Engineer: How does an antibody grip a helical surface where acidic side chains crowd around greasy ones? That is the problem posed by this type II toxin-antitoxin RelE/ParE family toxin from Gammaproteobacteria.

Target: MKLDIRVRPAAESDVEELFHWYEEQSPGLGRRFVNELDVVYARIQVTPRIYATLYRGIRRAMLKRFPVGVFYVEKESVVKVVAVNHLARNPSVWQRRN

Starting Fv: VH: EVKLLESGPGLVAPSESLSITCTISGFPPTKYLASWIRQPPGKGLEWLGVIYSNGSAYFNSLFKSRLSITRDNSKSQVFLEMDSLQTDDTAMYYCAKVTVWYYIDYWGQGTSVTVSS VL: EIVMTQSPKFMSTSIGDRVNITCKATQNVENKVTWYQQKPGQSPQALIFLASNRFTGVPARFTGSGSGTDFTLTINNVKSEDLADYFCLQSINPVNTFGSGTKLEIK

Structure prediction before any mutation:
Amino acid sequence: MKLDIRVRPAAESDVEELFHWYEEQSPGLGRRFVNELDVVYARIQVTPRIYATLYRGIRRAMLKRFPVGVFYVEKESVVKVVAVNHLARNPSVWQRRN
Amino acid sequence: EVKLLESGPGLVAPSESLSITCTISGFPPTKYLASWIRQPPGKGLEWLGVIYSNGSAYFNSLFKSRLSITRDNSKSQVFLEMDSLQTDDTAMYYCAKVTVWYYIDYWGQGTSVTVSS
Amino acid sequence: EIVMTQSPKFMSTSIGDRVNITCKATQNVENKVTWYQQKPGQSPQALIFLASNRFTGVPARFTGSGSGTDFTLTINNVKSEDLADYFCLQSINPVNTFGSGTKLEIK
């Protein structure tokens, strides 16, 4: 069973910022980043509780080839993505979004 | 609200150059890609190229030698230039906003270009 | 270069029918296929993204399926407003390719 996923506007903006940053580092890297992100989104839609909660119900799924976490909650059979951040970034950025 | 508006010459003589400006409003220029697509009368869609927010561009190989796609993020504008036009370059020319997720989410209304003596 | 072979080129159908439009890619494009509808005199509008997801506002009678090289747009219970040209687009690489298009007419 695959849950609906809803990416909040702030998280979509995170994705856009990371995509363009990776493209500046190397042509095509942004597309590889978003391709892996799509796989991670699909995984948390199927098994939303596979990762433990980190902070007030927020869970983190990690990309394999990028130092980026997908921060999400599962409520009422919907996965809500609240942030997509580089792991070196201050945790308060995603902790304030719920 | 996102809006795209193409502005082009309408009529171009054979062997001359085409320049079209697309003005994109309602979305930050640093957060989208833009594509150019054309449609000859009564025919299908031909993908011409895409430009990333950083100015990197990729082109349909059939047109690569005579296409240039550039952008000015400070004006929220994207530009198409095509050299050496012939009558079979007559088409509706569209600009389009492309998401980082591989698809066009907004199309301009298009601008008609006729190549005729 | 990835070629998208779209079929049929032309289809005449009746209200209430089921229509299938196919696109076949010359290489694996994963799920990176988008379907567009172009009504007469209009710019194209998106129907389906990432092979199978409907854009907001697209009626449920439009469904997309497939992965890899073979993709299908299905229109169930065709309505008169579905008179349009339909196009697939692959976008696995920065250089994209449209299918040649399918003209759907309603009897």

Analyst: Every structure and outcome here is computed, not measured. Numbering runs sequentially along each chain. Initially, heavy Trp101 lies against target Val15, Val34, Leu37 and Tyr41 and hydrogen-bonds to Glu12. Heavy Lys31 pairs with target Glu17, and light Asn31 bonds to Asp38.

Engineer: I'm curious whether light I92V + P94T holds the target more firmly.

Analyst: Yes, more firmly in the prediction, so it becomes the incumbent. In CDR-L3, Ile92 only grazes target Arg31, whereas Val92 and neighboring Asn93 both make backbone hydrogen bonds to it. Thr94 stays marginal, though removing proline may let the loop settle.

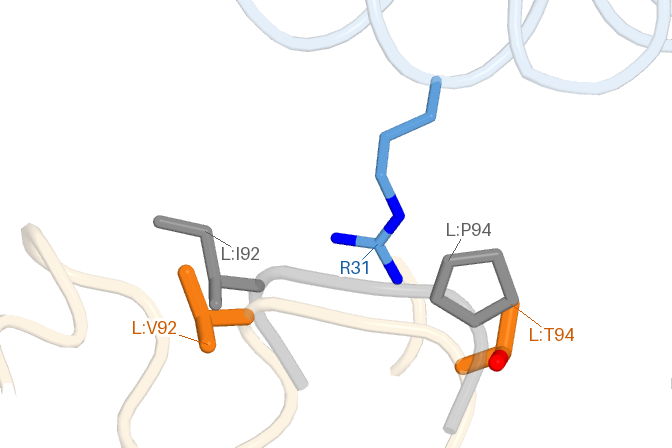
Light I92V + P94T by target Arg31, with old side chains gray, new ones orange and target residues blue. The close-ups each come from a single predicted structure, whose polar contacts are dashed; some don't hold up in repeat predictions, and the text doesn't count them.

Engineer: Suppose we swap in heavy K31I + Y52R. An upgrade?

Analyst: No, a large predicted downgrade, with no reliable pose. Isoleucine cannot supply Lys31's side-chain bond to target Ser13, and arginine replaces a ring resting on Phe19. Either could hurt.

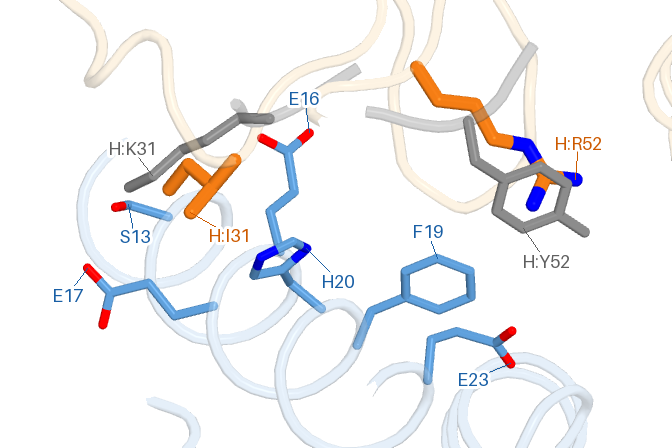
Heavy K31I + Y52R near target Ser13, Glu16 and Phe19.

Engineer: Say what light N31Y + T94E does to the interaction.

Analyst: It loosens it greatly in the model, leaving the pose uncertain. Asn31's small amide bonds to target Asp38, an arrangement bulky tyrosine may not reproduce, but the new charge at 94 could contribute.

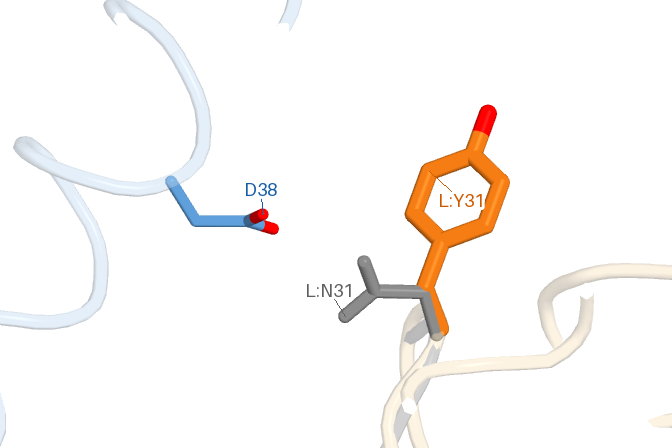
Light N31Y, overlaid on the earlier pose, beside target Asp38.

Engineer: Does heavy S53A + light V92F bind more firmly than the incumbent?

Analyst: Yes, more firmly as modelled, and both swaps carry forward. In CDR-H2, Ala53 packs against target His20 where serine hydrogen-bonds, and heavy Lys31's backbone gains a bond to that histidine. Phe92 keeps the backbone bond to Arg31. Neither swap earns sole credit.

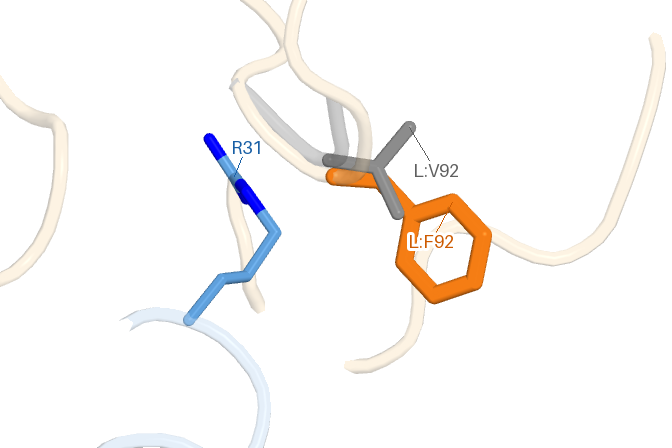
Light V92F beside target Arg31.

Engineer: Would heavy S56R be an upgrade?

Analyst: Yes, a predicted upgrade, and it stays. Ser56 makes no lasting contact, while arginine reaches from CDR-H2 to target Pro27. Length probably helps, and positive charge should suit nearby Glu23.

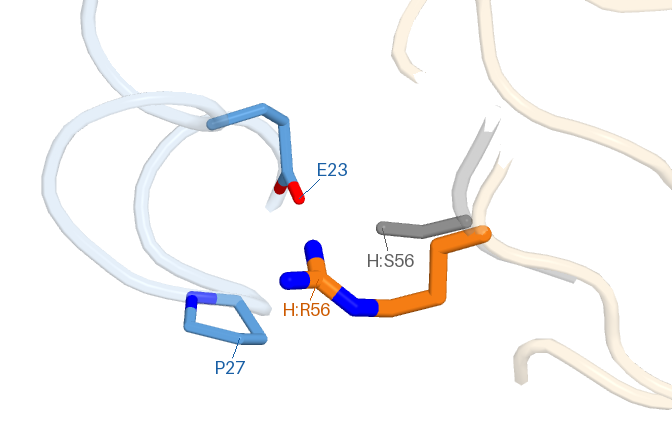
Heavy S56R with target Glu23 and Pro27.

Engineer: What does heavy Y58F + V100L do?

Analyst: It sharply loosens the predicted interaction, and no dependable pose emerges. Tyr58 only brushes target Pro27, but Val100 in CDR-H3 nestles against Glu16, Phe19 and His20. Leucine may fit there poorly, though the lost hydroxyl could matter.

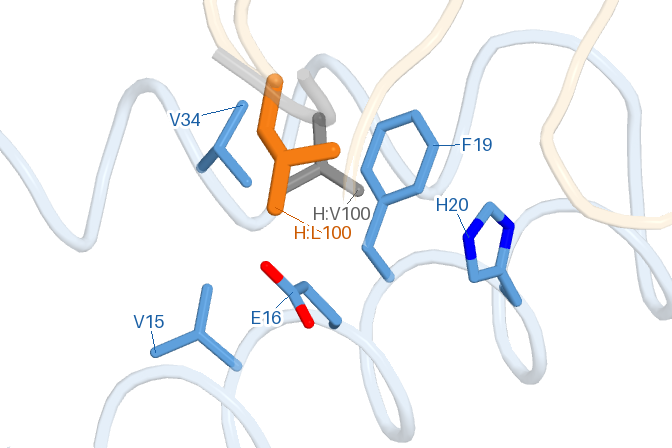
Heavy V100L among target Glu16, Phe19 and His20.

Engineer: Is the target held more firmly with heavy V100F + Y102T?

Analyst: No, far less firmly by prediction, without a trustworthy pose. Besides altering Val100's packing, this removes a ring lying against target Phe19 and Arg31, which little threonine probably cannot replace.

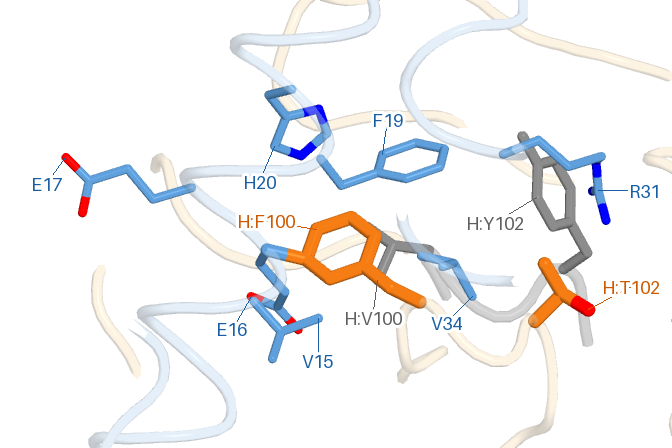
Heavy V100F + Y102T near target Glu16, Phe19 and Arg31.

Engineer: Suppose we take heavy F27M + light S91G. Is that an upgrade?

Analyst: No, a computed downgrade. Phe27 in CDR-H1 packs against target Glu16, which flexible methionine scarcely reaches. Gly91 keeps the backbone bond to Arg31. Heavy Asn54 gains contact with Glu24, but heavy Lys31 and Val100 lose theirs with His20.

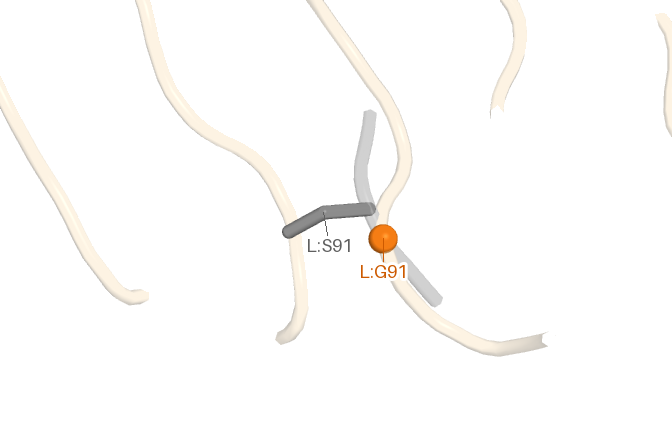
Light S91G, with no target residue close enough to draw.

Engineer: Say what heavy R56F + light S91L does.

Analyst: It loosens the modelled interaction greatly. Phe56 still meets target Pro27 and Leu91 keeps the backbone bond to Arg31, but light Asn31 lets go of Asp38. That loss, or the missing positive charge, may be responsible.

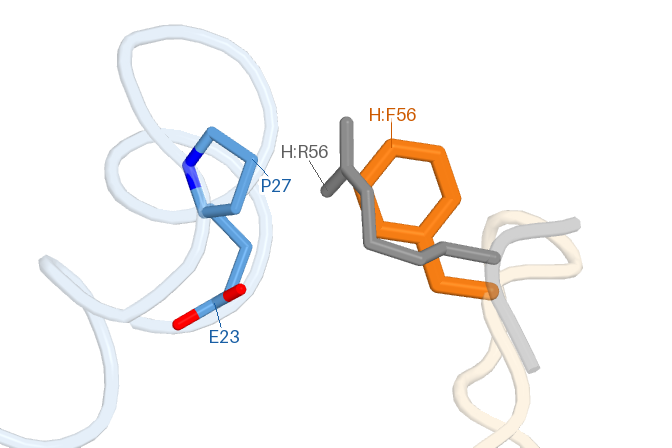
Heavy R56F near target Glu23 and Pro27.

Engineer: I wonder whether heavy T30I + light N31F gives a firmer hold.

Analyst: No, the expected hold is much weaker. Phe31 cannot hydrogen-bond to target Asp38 as asparagine does, and heavy Trp101 loses its bond to Glu12. New bonds from Ile30's backbone to His20 and light Lys32 to Asn35 apparently fail to compensate.

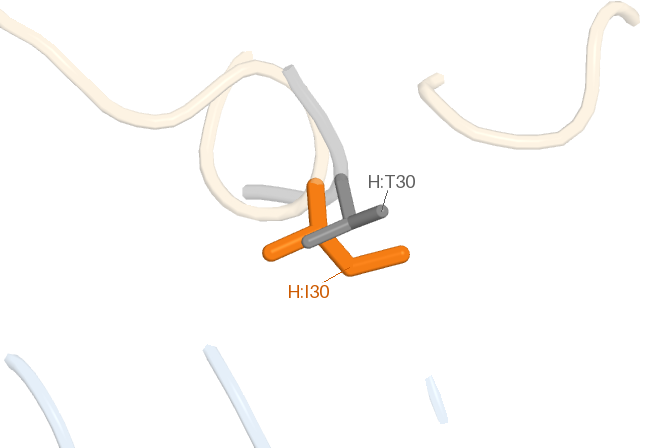
Heavy T30I, with no target residue near enough to show.

Engineer: Would swapping in heavy Y102F + light S91H be an upgrade?

Analyst: Yes, a predicted upgrade, and the new incumbent. Phe102 packs against target Phe19 and Arg31 just as tyrosine does, so the hydroxyl seems dispensable. His91 retains the backbone bond to Arg31. These unchanged contacts don't explain the gain.

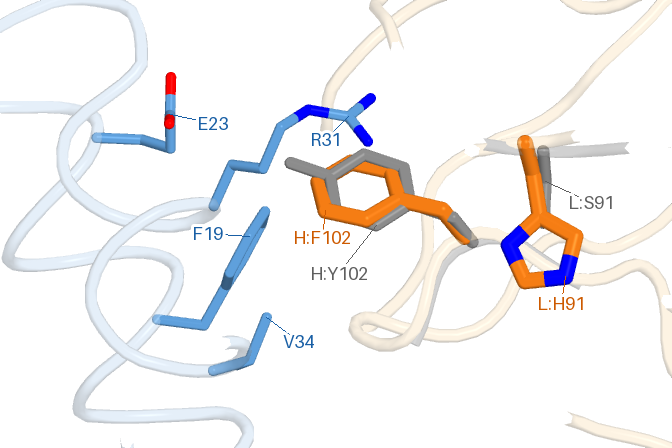
Heavy Y102F + light S91H near target Phe19 and Arg31.

Engineer: What does heavy R56D + V100L do to the interaction?

Analyst: It loosens it severely in the prediction, with no settled pose. The incumbent's Arg56 now forms a salt bridge with target Glu23, which aspartate should repel. Leu100 also appears in an earlier setback, so blame is unclear.

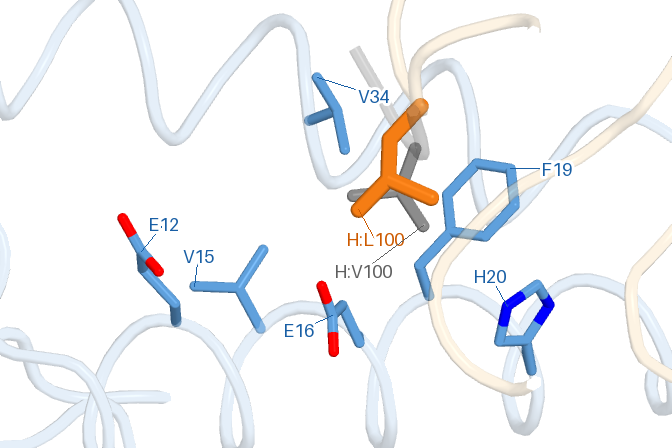
Heavy V100L near target Val15, Glu16, Phe19 and His20.

Engineer: Does heavy R56K + V100H hold more firmly?

Analyst: No, about as firmly in the model, so the incumbent stays. Lys56 loses target Glu23 and Pro27. His100 gives up His20 but adds packing against Val15 and a hydrogen bond to Glu12. Other contacts shift too, and gains may offset losses. Size alone evidently isn't the limit at 100.

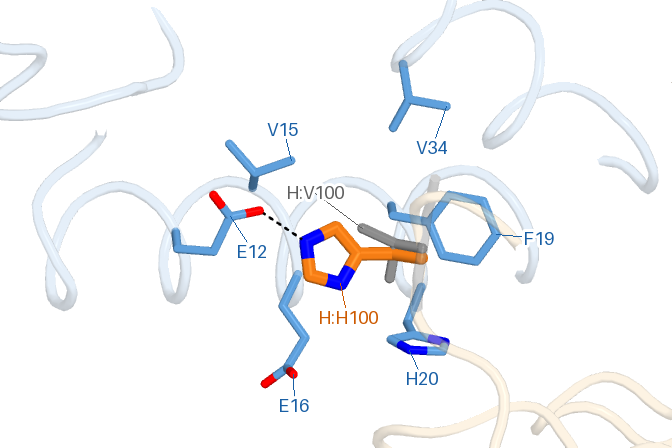
Heavy V100H with target Glu12, Val15, Glu16 and Phe19.

Engineer: Suppose we use heavy L33H + light F92L. An upgrade?

Analyst: No, a steep predicted downgrade, and the pose is unclear. Leu33 gives target Phe19 a greasy partner, which polar histidine may imitate poorly. Position 92 bonds to Arg31 through its backbone, so leucine's role is harder to read.

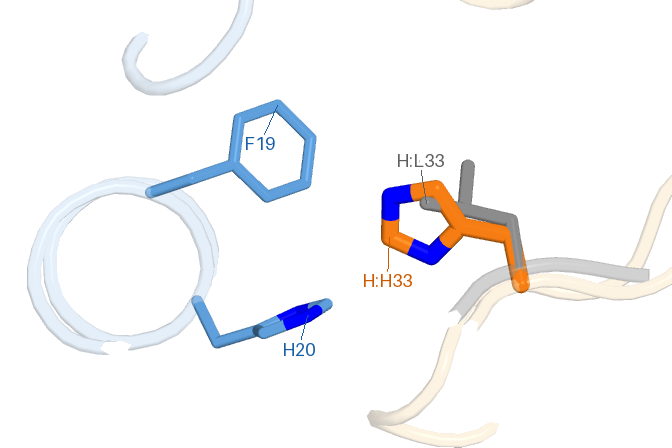
Heavy L33H, overlaid on the earlier pose, near target Phe19 and His20.

Engineer: Say what heavy Y52A + light N93S does.

Analyst: It loosens the computed interaction. Tyr52 covers target Phe19 and Glu23, which alanine cannot reach, and Ser93 lacks asparagine's backbone bond to Arg31. Both losses plausibly count.

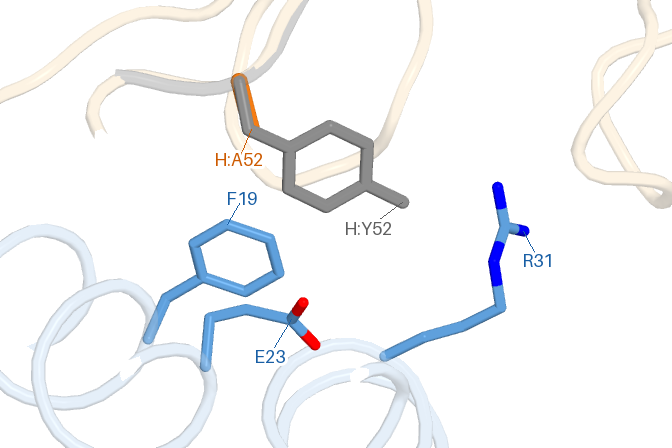
Heavy Y52A near target Phe19, Glu23 and Arg31.

Engineer: Does light L50N + T94H leave the target more firmly bound?

Analyst: No, less firmly by prediction. Leu50 in CDR-L2 skims target Asp38, Thr94 skims Arg31, and neither replacement keeps steady contact. Light Asn31 and His91 lose their hydrogen bonds and heavy Val100 leaves His20, suggesting these fringe positions support their neighbors.

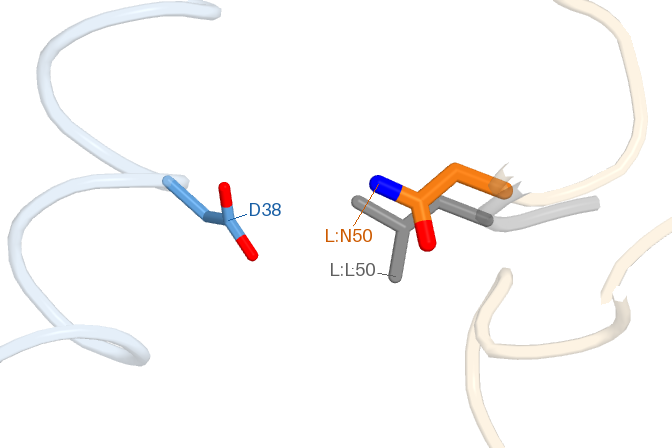
Light L50N beside target Asp38.

Engineer: Which design comes out best overall?

Analyst: The one carrying heavy S53A + S56R + Y102F and light S91H + I92F + P94T. It is predicted to bind far better than the start, with a confidently modelled interface.

Final Fv: VH: EVKLLESGPGLVAPSESLSITCTISGFPPTKYLASWIRQPPGKGLEWLGVIYANGRAYFNSLFKSRLSITRDNSKSQVFLEMDSLQTDDTAMYYCAKVTVWFYIDYWGQGTSVTVSS VL: EIVMTQSPKFMSTSIGDRVNITCKATQNVENKVTWYQQKPGQSPQALIFLASNRFTGVPARFTGSGSGTDFTLTINNVKSEDLADYFCLQHFNTVNTFGSGTKLEIK

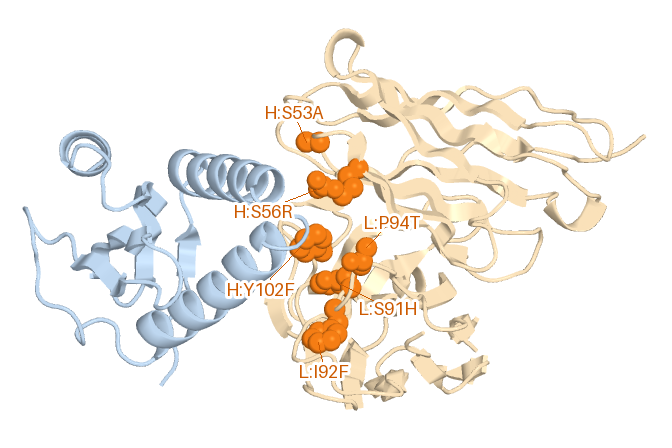
The final complex, with target pale blue, binder pale orange and side chains changed from the start as orange spheres.

Engineer: So what does this target want?

Analyst: The predictions favor nonpolar cover for target Phe19 from heavy Leu33, Tyr52, Val100 and Phe102, with Ala53 against His20 and Phe27 against Glu16. Heavy Trp101, never varied, spans the neighboring greasy patch. The acids suit positive or hydrogen-bonding partners: heavy Lys31 for Glu17, heavy Asn54 for Glu24, light Asn31 for Asp38, and heavy Arg56, the only gain isolated as a single swap, for Glu23. Target Arg31 wants the backbone of light 91 to 93.

They disfavor aromatics at light 31, leucine or phenylalanine at heavy 100, aspartate or phenylalanine at heavy 56, and shrinking the rings at heavy 52 and 102. Each warning rests on paired swaps, so none is pinned to one residue.